The starting design is a 65-residue helical minibinder modelled against a DUF6265 domain-containing protein from unclassified Betaproteobacteria.

Target: MANAHDSRVLRARIIATALLLMLGQSAVAQAPNASDSKSDAKPSTPPLTLESLGWLEGCWRGAVNQREFREHWLPLRGGMIVGAGHTVLQDKTQDFEYMRIEARLDGIYYVVAPSGKAETAFKLATITDDGHGTEFTFANGVDEFPQRIVYRRGGEGWLYASVEGKLNGEERKVIYPMRRIGCESGELIVK

Starting binder: SLEEDAEKLADKIAEYIRRTPDSPPSRAKRQEVIEQEIAQFQMDHDISDFTAREKIRKYFRYLSQ

In silico complex, binder last:
């Protein structure tokens, strides 16, 4: 299974890109750390259901620098939402991954297989709605970055996929903004 | 407010550029850090990529280049 490389370093665009950005960042990622005044607004938390992720269906595209990234998600069917991620740089594939979101007996899991290799699972921990968007946080209890994958549904056809967690003792976050596109046309869809 | 946050971010980016000379990290790494700050700003305000950049550019021309 593992080659001569750390497979986490070479696996997913989300994980690989996060390592690259960690080299260049100062301690700016998580300034507000009010231990007692965080928004403890019990977000009127929707039930943790697979149906609440049905909006993810469709095709999404974003770009950072010269790196284009897409996520294509199939409809919820058979207790599962299946998807694929693809990152292209200068017309060459940099990374790809397969994903699925599935119900299990003890919760809902985001499962990612970078380059078709060993899977990593993250359990849906929270759904929060702050009036500007709905945020789905999937968490993994291991020490390896990332410990959280976050999908946030914004307005106007925007999706924010993020990876978060501790890397070398510091909290890090990498955000991949994407907008909804037509799956055949590739054109922007407003909605 | 959106305008106050745009101004603060423009100042933060300008400071970051000033503090990271052309030795390591490379220009590409610096740009990726800046793009993450813009992505956070866009997400926090639930605005388009275009609007986010135009708001920041108003206070800092370096980003528009």
């Amino acid at each position: 299974m593992a080659n001569a490389h750390d497979s986490r370093v070479l696996r997913a665009r989300i994980i690989a890109t996060a390592l690259l950005l960690m080299l260049g960042q100062s301690a700016v990622a998580q300034a507000p750390n009010a231990s007692d005044s965080k928004s403890d607004a019990k977000p009127s938390t929707p039930p943790l259901t697979l149906e609440s992720l049905g909006w993810l269906e469709g095709c999404w595209r974003g770009a950072v620098n010269q790196r284009e990234f897409r996520e294509h998600w199939l409809p919820l069917r058979g207790g599962m939402i299946v998807g694929a991620g693809h990152t292209v740089l200068q017309d060459k594939t940099q990374d790809f991954e397969y994903m699925r979101i599935e119900a299990r007996l003890d919760g809902i899991y985001y499962v990612v297989a970078p380059s078709g290799k060993a899977e990593t699972a993250f359990k849906l921990a929270t759904i929060t709605d702050d009036g500007h968007g709905t945020e789905f946080t999937f968490a993994n209890g291991v020490d390896e970055f990332p410990q959280r994958i976050v999908y946030r549904r914004g307005g106007e056809g925007w999706l924010y996929a993020s990876v978060e967690g501790k890397l070398n003792g510091e909290e890090r976050k990498v955000i991949y903004p994407m907008r909804r596109i037509g799956c055949e046309s590739g054109e922007l869809i407003v909605k | 407010s959106l305008e106050e946050d745009a101004e603060k971010l423009a100042d933060k980016i300008a400071e970051y550029i000033r503090r990271t000379p052309d030795s390591p990290p490379s220009r590409a790494k610096r740009q990726e850090v800046i793009e993450q700050e813009i992505a956070q700003f866009q997400m926090d305000h639930d605005i388009s990529d275009f609007t986010a950049r135009e708001k920041i550019r108003k206070y800092f021309r370096y980003l528009s280049q």

Every structure and binding verdict here comes from computation, not experiment.

The binder's second helix makes most of the contact. Near one end, E32 forms a salt bridge with target R67 and V33 meets target Q25. Further along, Q36, A39, Q40, Q42 and M43 lie across target strands bearing Y160 and I175. Beyond the helix, D46 hydrogen-bonds to the backbone of target G155, and D49 rests against target W158.

All swaps are in the binder. Each mutant is built on and compared with the reference, the best design so far.

## Mutant 1

Q: How does K12T with E32Y rate for predicted binding?

A: Neutral, most likely. In helix 2, E32 gives up its contact with target L21 and its salt bridge to R67. The pose shifts, and the tyrosine hydrogen-bonds to the backbone of target K173, perhaps compensating. In helix 1, K12 only grazes target V28, and threonine makes no lasting contact.

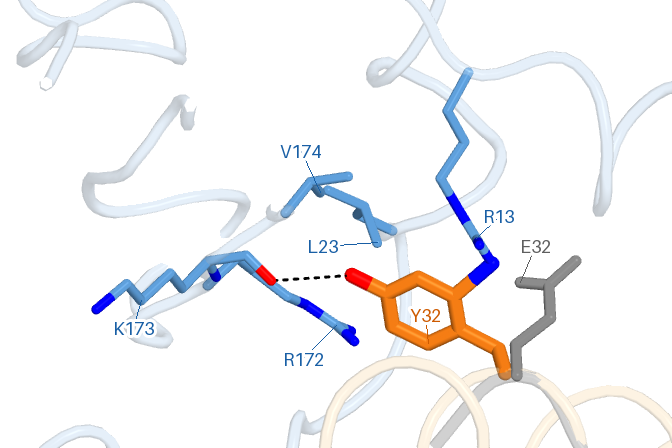
E32Y near target L23, K173 and V174, with the old binder laid onto the new pose (old side chain gray, new orange, target residues blue). These views use one predicted model apiece and draw its polar contacts as dashes; some don't hold up in repeat predictions, and the text doesn't count them.

## Mutant 2

Q: Does the Q42R mutant lose predicted affinity?

A: Yes, it does. Q42, in helix 2, lies against target W158 and Y160. Arginine keeps the W158 contact and a hydrogen bond to Y160, but loses the packing against Y160. The pose moves and A39 leaves target P177, suggesting that the longer, charged side chain fits poorly.

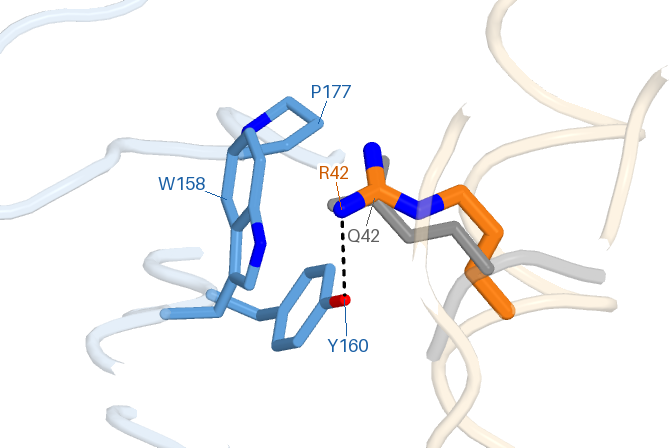
Q42R beside target W158, Y160 and P177.

## Mutant 3

Q: Does M43E with D49N give better predicted affinity than the reference has?

A: No, far poorer, and the model finds no reliable placement. In the reference, M43 of helix 2 nestles among target R152, Y160 and I175, while D49 of helix 3 meets target W158. Putting a charge in methionine's largely nonpolar site is a plausible cause, but the swaps are not separated.

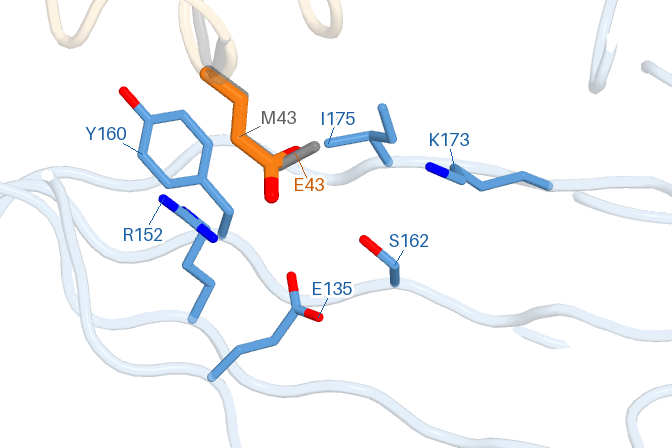
M43E near target R152, Y160 and I175, with the mutant laid onto the earlier pose.

## Mutant 4

Q: True or false: M43I is expected to favor binding.

A: False; predicted binding is about unchanged. Isoleucine touches the same target residues, R152, Y160 and I175, so another hydrophobic side chain of similar size appears to serve. The starting design remains the reference.

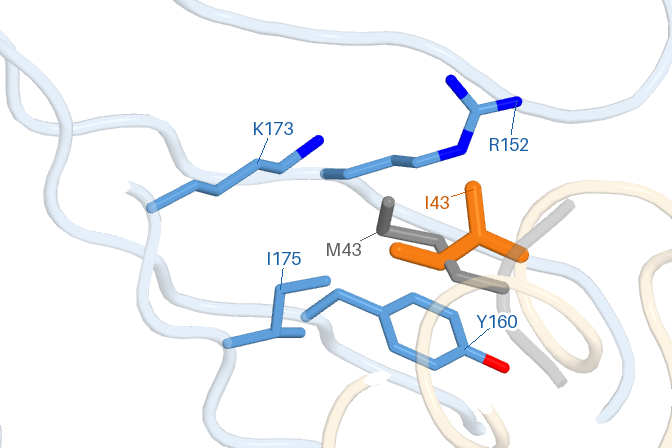
M43I among target R152, Y160, K173 and I175.

## Mutant 5

Q: How does V33M with A39Y rate for predicted binding?

A: Very harmful, most likely. Both swaps enlarge helix 2 residues that already touch the target: V33 at target Q25, and A39 at target I175 and P177. The mutant has no dependable pose. Tyrosine may overfill alanine's space, though methionine could contribute too.

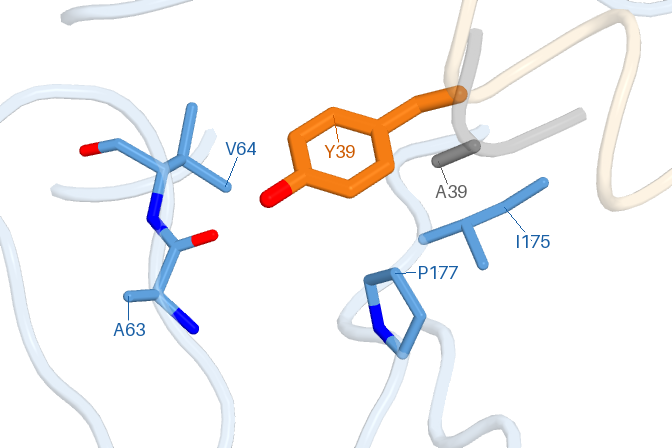
A39Y near target V64, I175 and P177.

## Mutant 6

Q: Does the mutant with K29I and I47V lose predicted affinity?

A: No, it gains, and becomes the reference. In helix 2, K29 only brushes target L23, whereas isoleucine settles against it as the pose adjusts. Loop residue 47 stays marginal to target Y160. The new hydrophobic contact is the likelier explanation, though neither swap is tested alone.

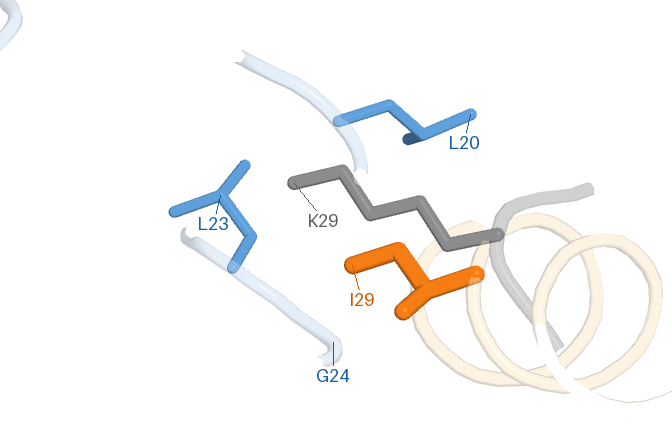
K29I beside target L20, L23 and G24.

## Mutant 7

Q: Does S48N give better predicted affinity than the reference has?

A: No, about equal. In the loop after helix 2, serine hardly reaches target W158 and asparagine lies against it. The extra contact brings no evident benefit, and the swap is dropped.

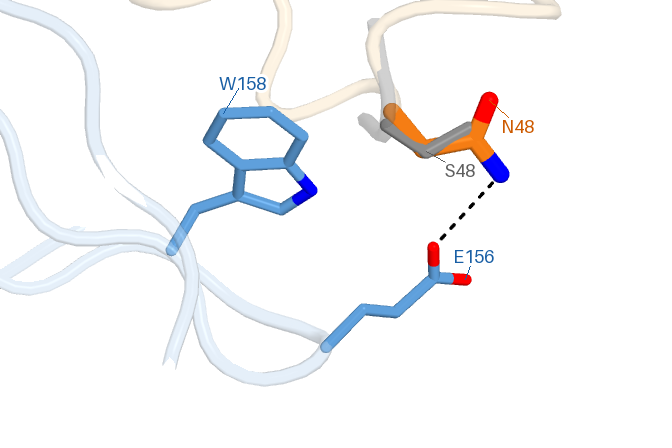
S48N beside target E156 and W158.

## Mutant 8

Q: True or false: E35G is expected to favor binding.

A: True, by a large margin, and this mutant becomes the reference. E35, in helix 2, presses against target V64; glycine only skims target V64 and N65. The backbone of Q31 now hydrogen-bonds to target N65. Q42 trades its side-chain contacts with target Y160 for a backbone hydrogen bond and reaches target P177, while D49 leaves target W158. Glycine usually destabilizes helices, but here the missing side chain may let the helix seat better.

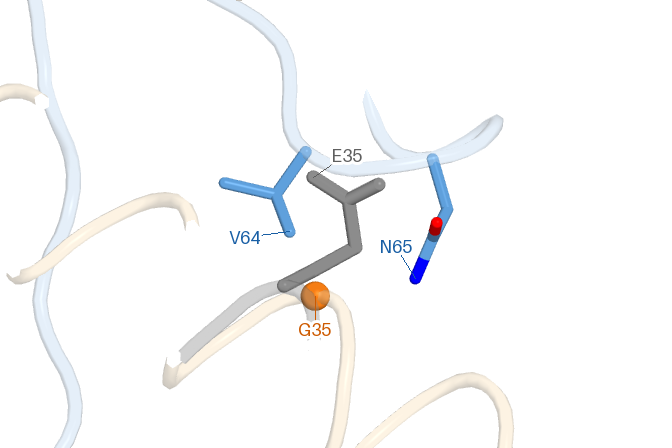
E35G next to target V64 and N65.

## Mutant 9

Q: How does D22G with R61P rate for predicted binding?

A: Beneficial, most likely, and both swaps join the reference. These loop positions have no stable contact with the target before or after, so contacts do not explain the gain. Glycine loosens a backbone and proline restricts it, which could matter indirectly.

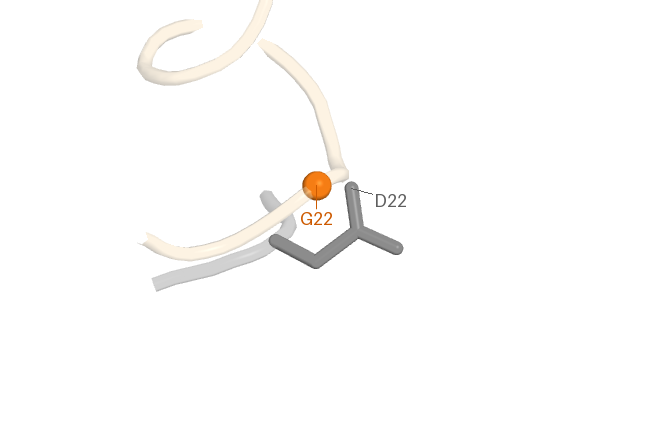
D22G, with no target residue close enough to draw.

## Mutant 10

Q: Does the G35E mutant lose predicted affinity?

A: No, it is roughly preserved, and the reference keeps glycine. The restored glutamate lies against target N65. Q31 and helix 3 residue R53 lose their hydrogen bonds to that asparagine, while E32 gains one. Glycine's earlier advantage therefore seems to depend on the rest of the binder.

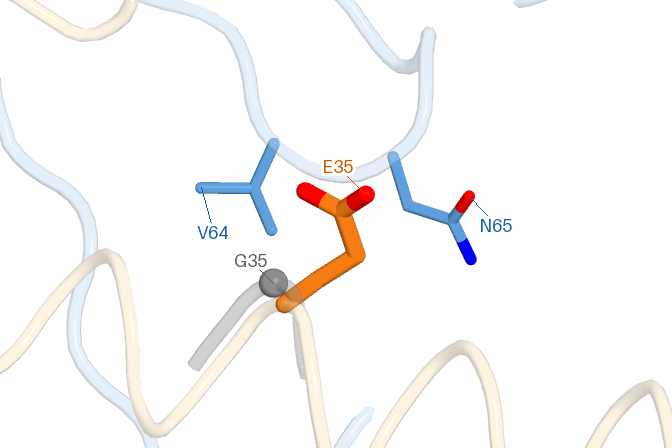
G35E next to target V64 and N65.

## Mutant 11

Q: Does E32L give better predicted affinity than the reference has?

A: No, poorer. Leucine touches target L20 and N65 but cannot form the salt bridge to R67, and R53 loses its hydrogen bond to target N65. Nonpolar contact alone apparently does not replace the charge pair; the tolerated tyrosine of mutant 1 at least makes a hydrogen bond.

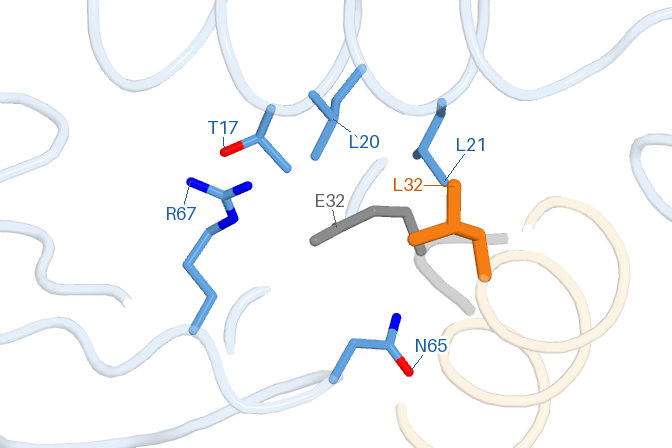
E32L near target L20, N65 and R67.

## Mutant 12

Q: True or false: E32V with Q42N is expected to favor binding.

A: False; predicted binding falls sharply. Valine meets target L20 and L21 in place of the salt bridge to R67. The shorter N42 keeps its backbone hydrogen bond to target Y160 but no longer reaches P177. The pose shifts, parting Y16 from target V28 and R53 from target N65. Either swap, or both, could be responsible.

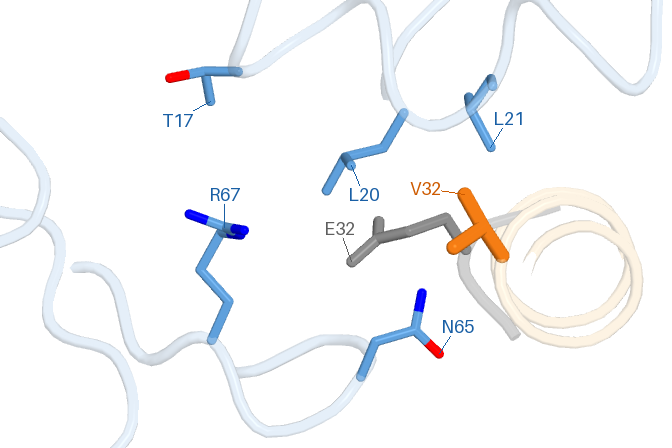
E32V near target L20, L21 and R67.

## Mutant 13

Q: How does R19A with S48I rate for predicted binding?

A: Very harmful, most likely. In helix 1, alanine loses R19's light touch on target A27 and A29. I48 spreads over target G155, E156 and W158, but nearby D46 loses its contact with target G154 and its backbone hydrogen bond to W158. Q42 also loses its backbone bond to target Y160. The branched side chain may disturb the loop, although R19A cannot be excluded.

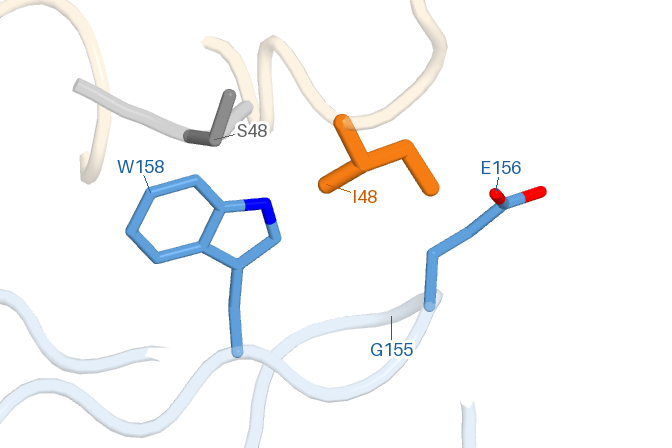
S48I by target G155, E156 and W158, with the old binder laid onto the new pose.

## Mutant 14

Q: Does the mutant with Y16Q and S48A lose predicted affinity?

A: Yes, a great deal. The ring of Y16, in helix 1, rests on target V28, and glutamine holds no contact. Residue 48 stays at the fringe of target W158. As the pose shifts, I29, V33 and Q36 lose target L23, G24 and L21, respectively. The tyrosine may steady this hydrophobic end of the interface, though its swap is not isolated.

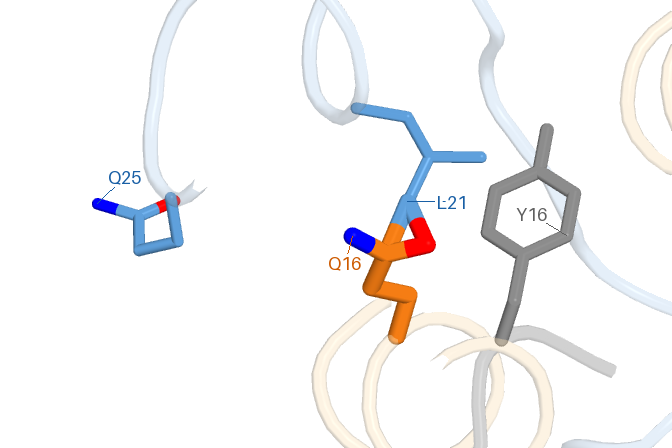
Y16Q near target L21 and Q25, with the old binder laid onto the new pose.

## Mutant 15

Q: Does Q31R with Q42I give better predicted affinity than the reference has?

A: No, poorer. Both helix 2 positions keep their backbone hydrogen bonds, to target N65 and Y160. R31 adds packing against target N65, and I42 touches target W158 as well as P177. However, V33 loses target G24 and D46 loses target G154, so the local gains may cost fit elsewhere.

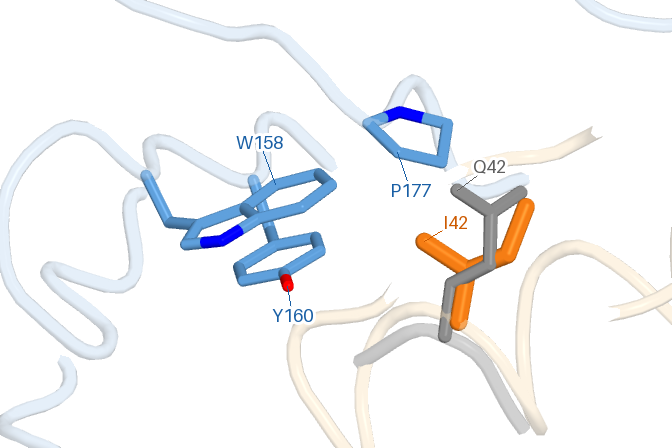
Q42I beside target W158, Y160 and P177.

## Mutant 16

Q: True or false: V33L with A39I is expected to favor binding.

A: False; predicted binding is much weaker. L33 meets target A27 instead of G24, and I39 adds target Y160 to I175 and P177. The pose moves, separating Y16, Q31 and Q36 from target V28, N65 and L21, respectively. As in mutant 5, enlarging these positions together seems to upset the helix's fit.

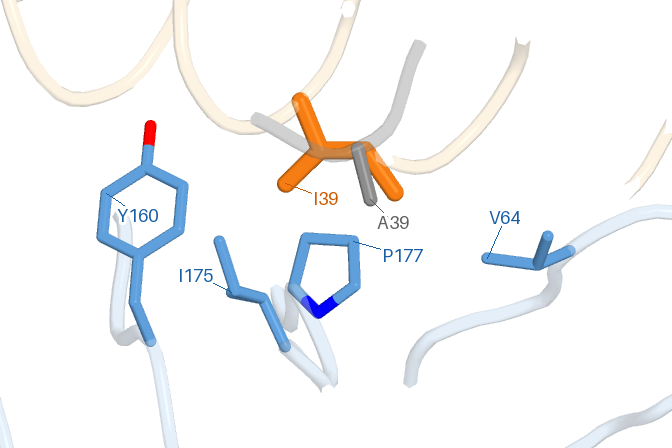
A39I near target Y160, I175 and P177.

## Mutant 17

Q: How does K12M with D46H rate for predicted binding?

A: Very harmful, most likely. K12 loses only a faint contact with target A31. Loop residue D46, however, hydrogen-bonds to target G155, W158 and Y160. Histidine lies against target G154, W158 and Y160 but keeps only the bond to Y160, and Q40 loses its bond to target K173. A compact carboxylate probably suits this turn better than a ring, though K12M may contribute.

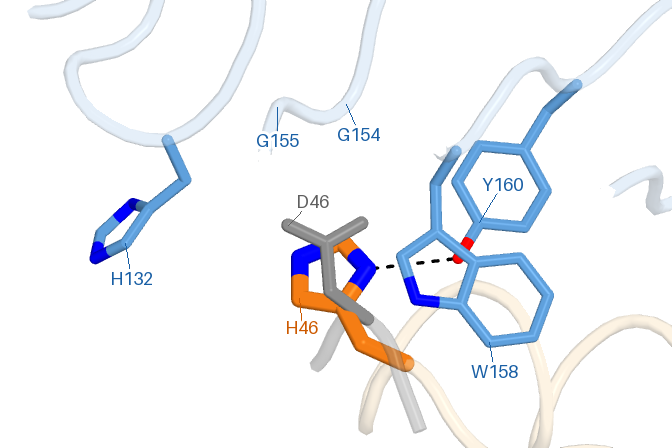
D46H near target G154, G155, W158 and Y160.

## The best design and what the target wants

Mutant 9 is the best overall, carrying D22G, K29I, E35G, I47V and R61P. It has a confidently modelled interface and is predicted to bind far better than the starting design.

Final binder: SLEEDAEKLADKIAEYIRRTPGSPPSRAIRQEVIGQEIAQFQMDHDVSDFTAREKIRKYFPYLSQ

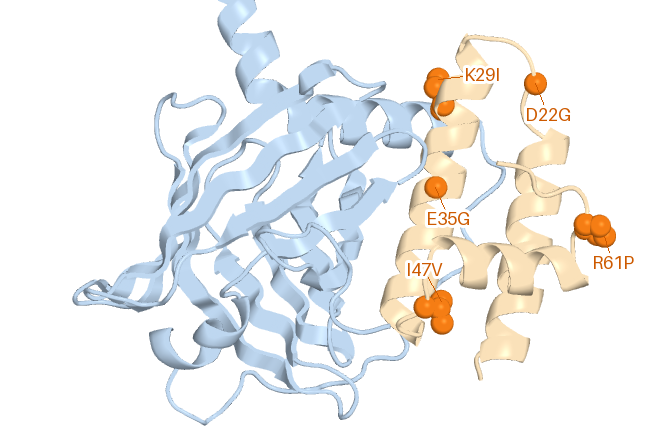
The final complex, with the target pale blue, the binder pale orange and side chains that differ from the start as orange spheres.

The predictions favor hydrophobic residues against the target's helical patch and neighboring loop: binder I29 on target L20, L23 and G24, and binder Y16 on target V28. Across the strands, they favor methionine or isoleucine at binder position 43 and a small A39 against target I175 and P177. Glycine at binder position 35 helps in one background but makes little difference in another.

Polar contacts complete the modelled interface. Binder E32 pairs with target R67, and binder D46 bonds into the turn around target G155. Binder Q42 fares better than any mutant replacing it. Binder Q36 and Q40 bond to target I175 and K173, and binder R53 to target N65, though these three are never swapped.

The predictions disfavor leucine at binder position 32 and arginine at 42. On the weaker evidence of paired swaps, they also argue against enlarging 33 and 39 together, placing a charge at 43 or isoleucine at 48, and replacing Y16 or D46. Added contact seems to be of little use when it displaces the packing and hydrogen bonds already there.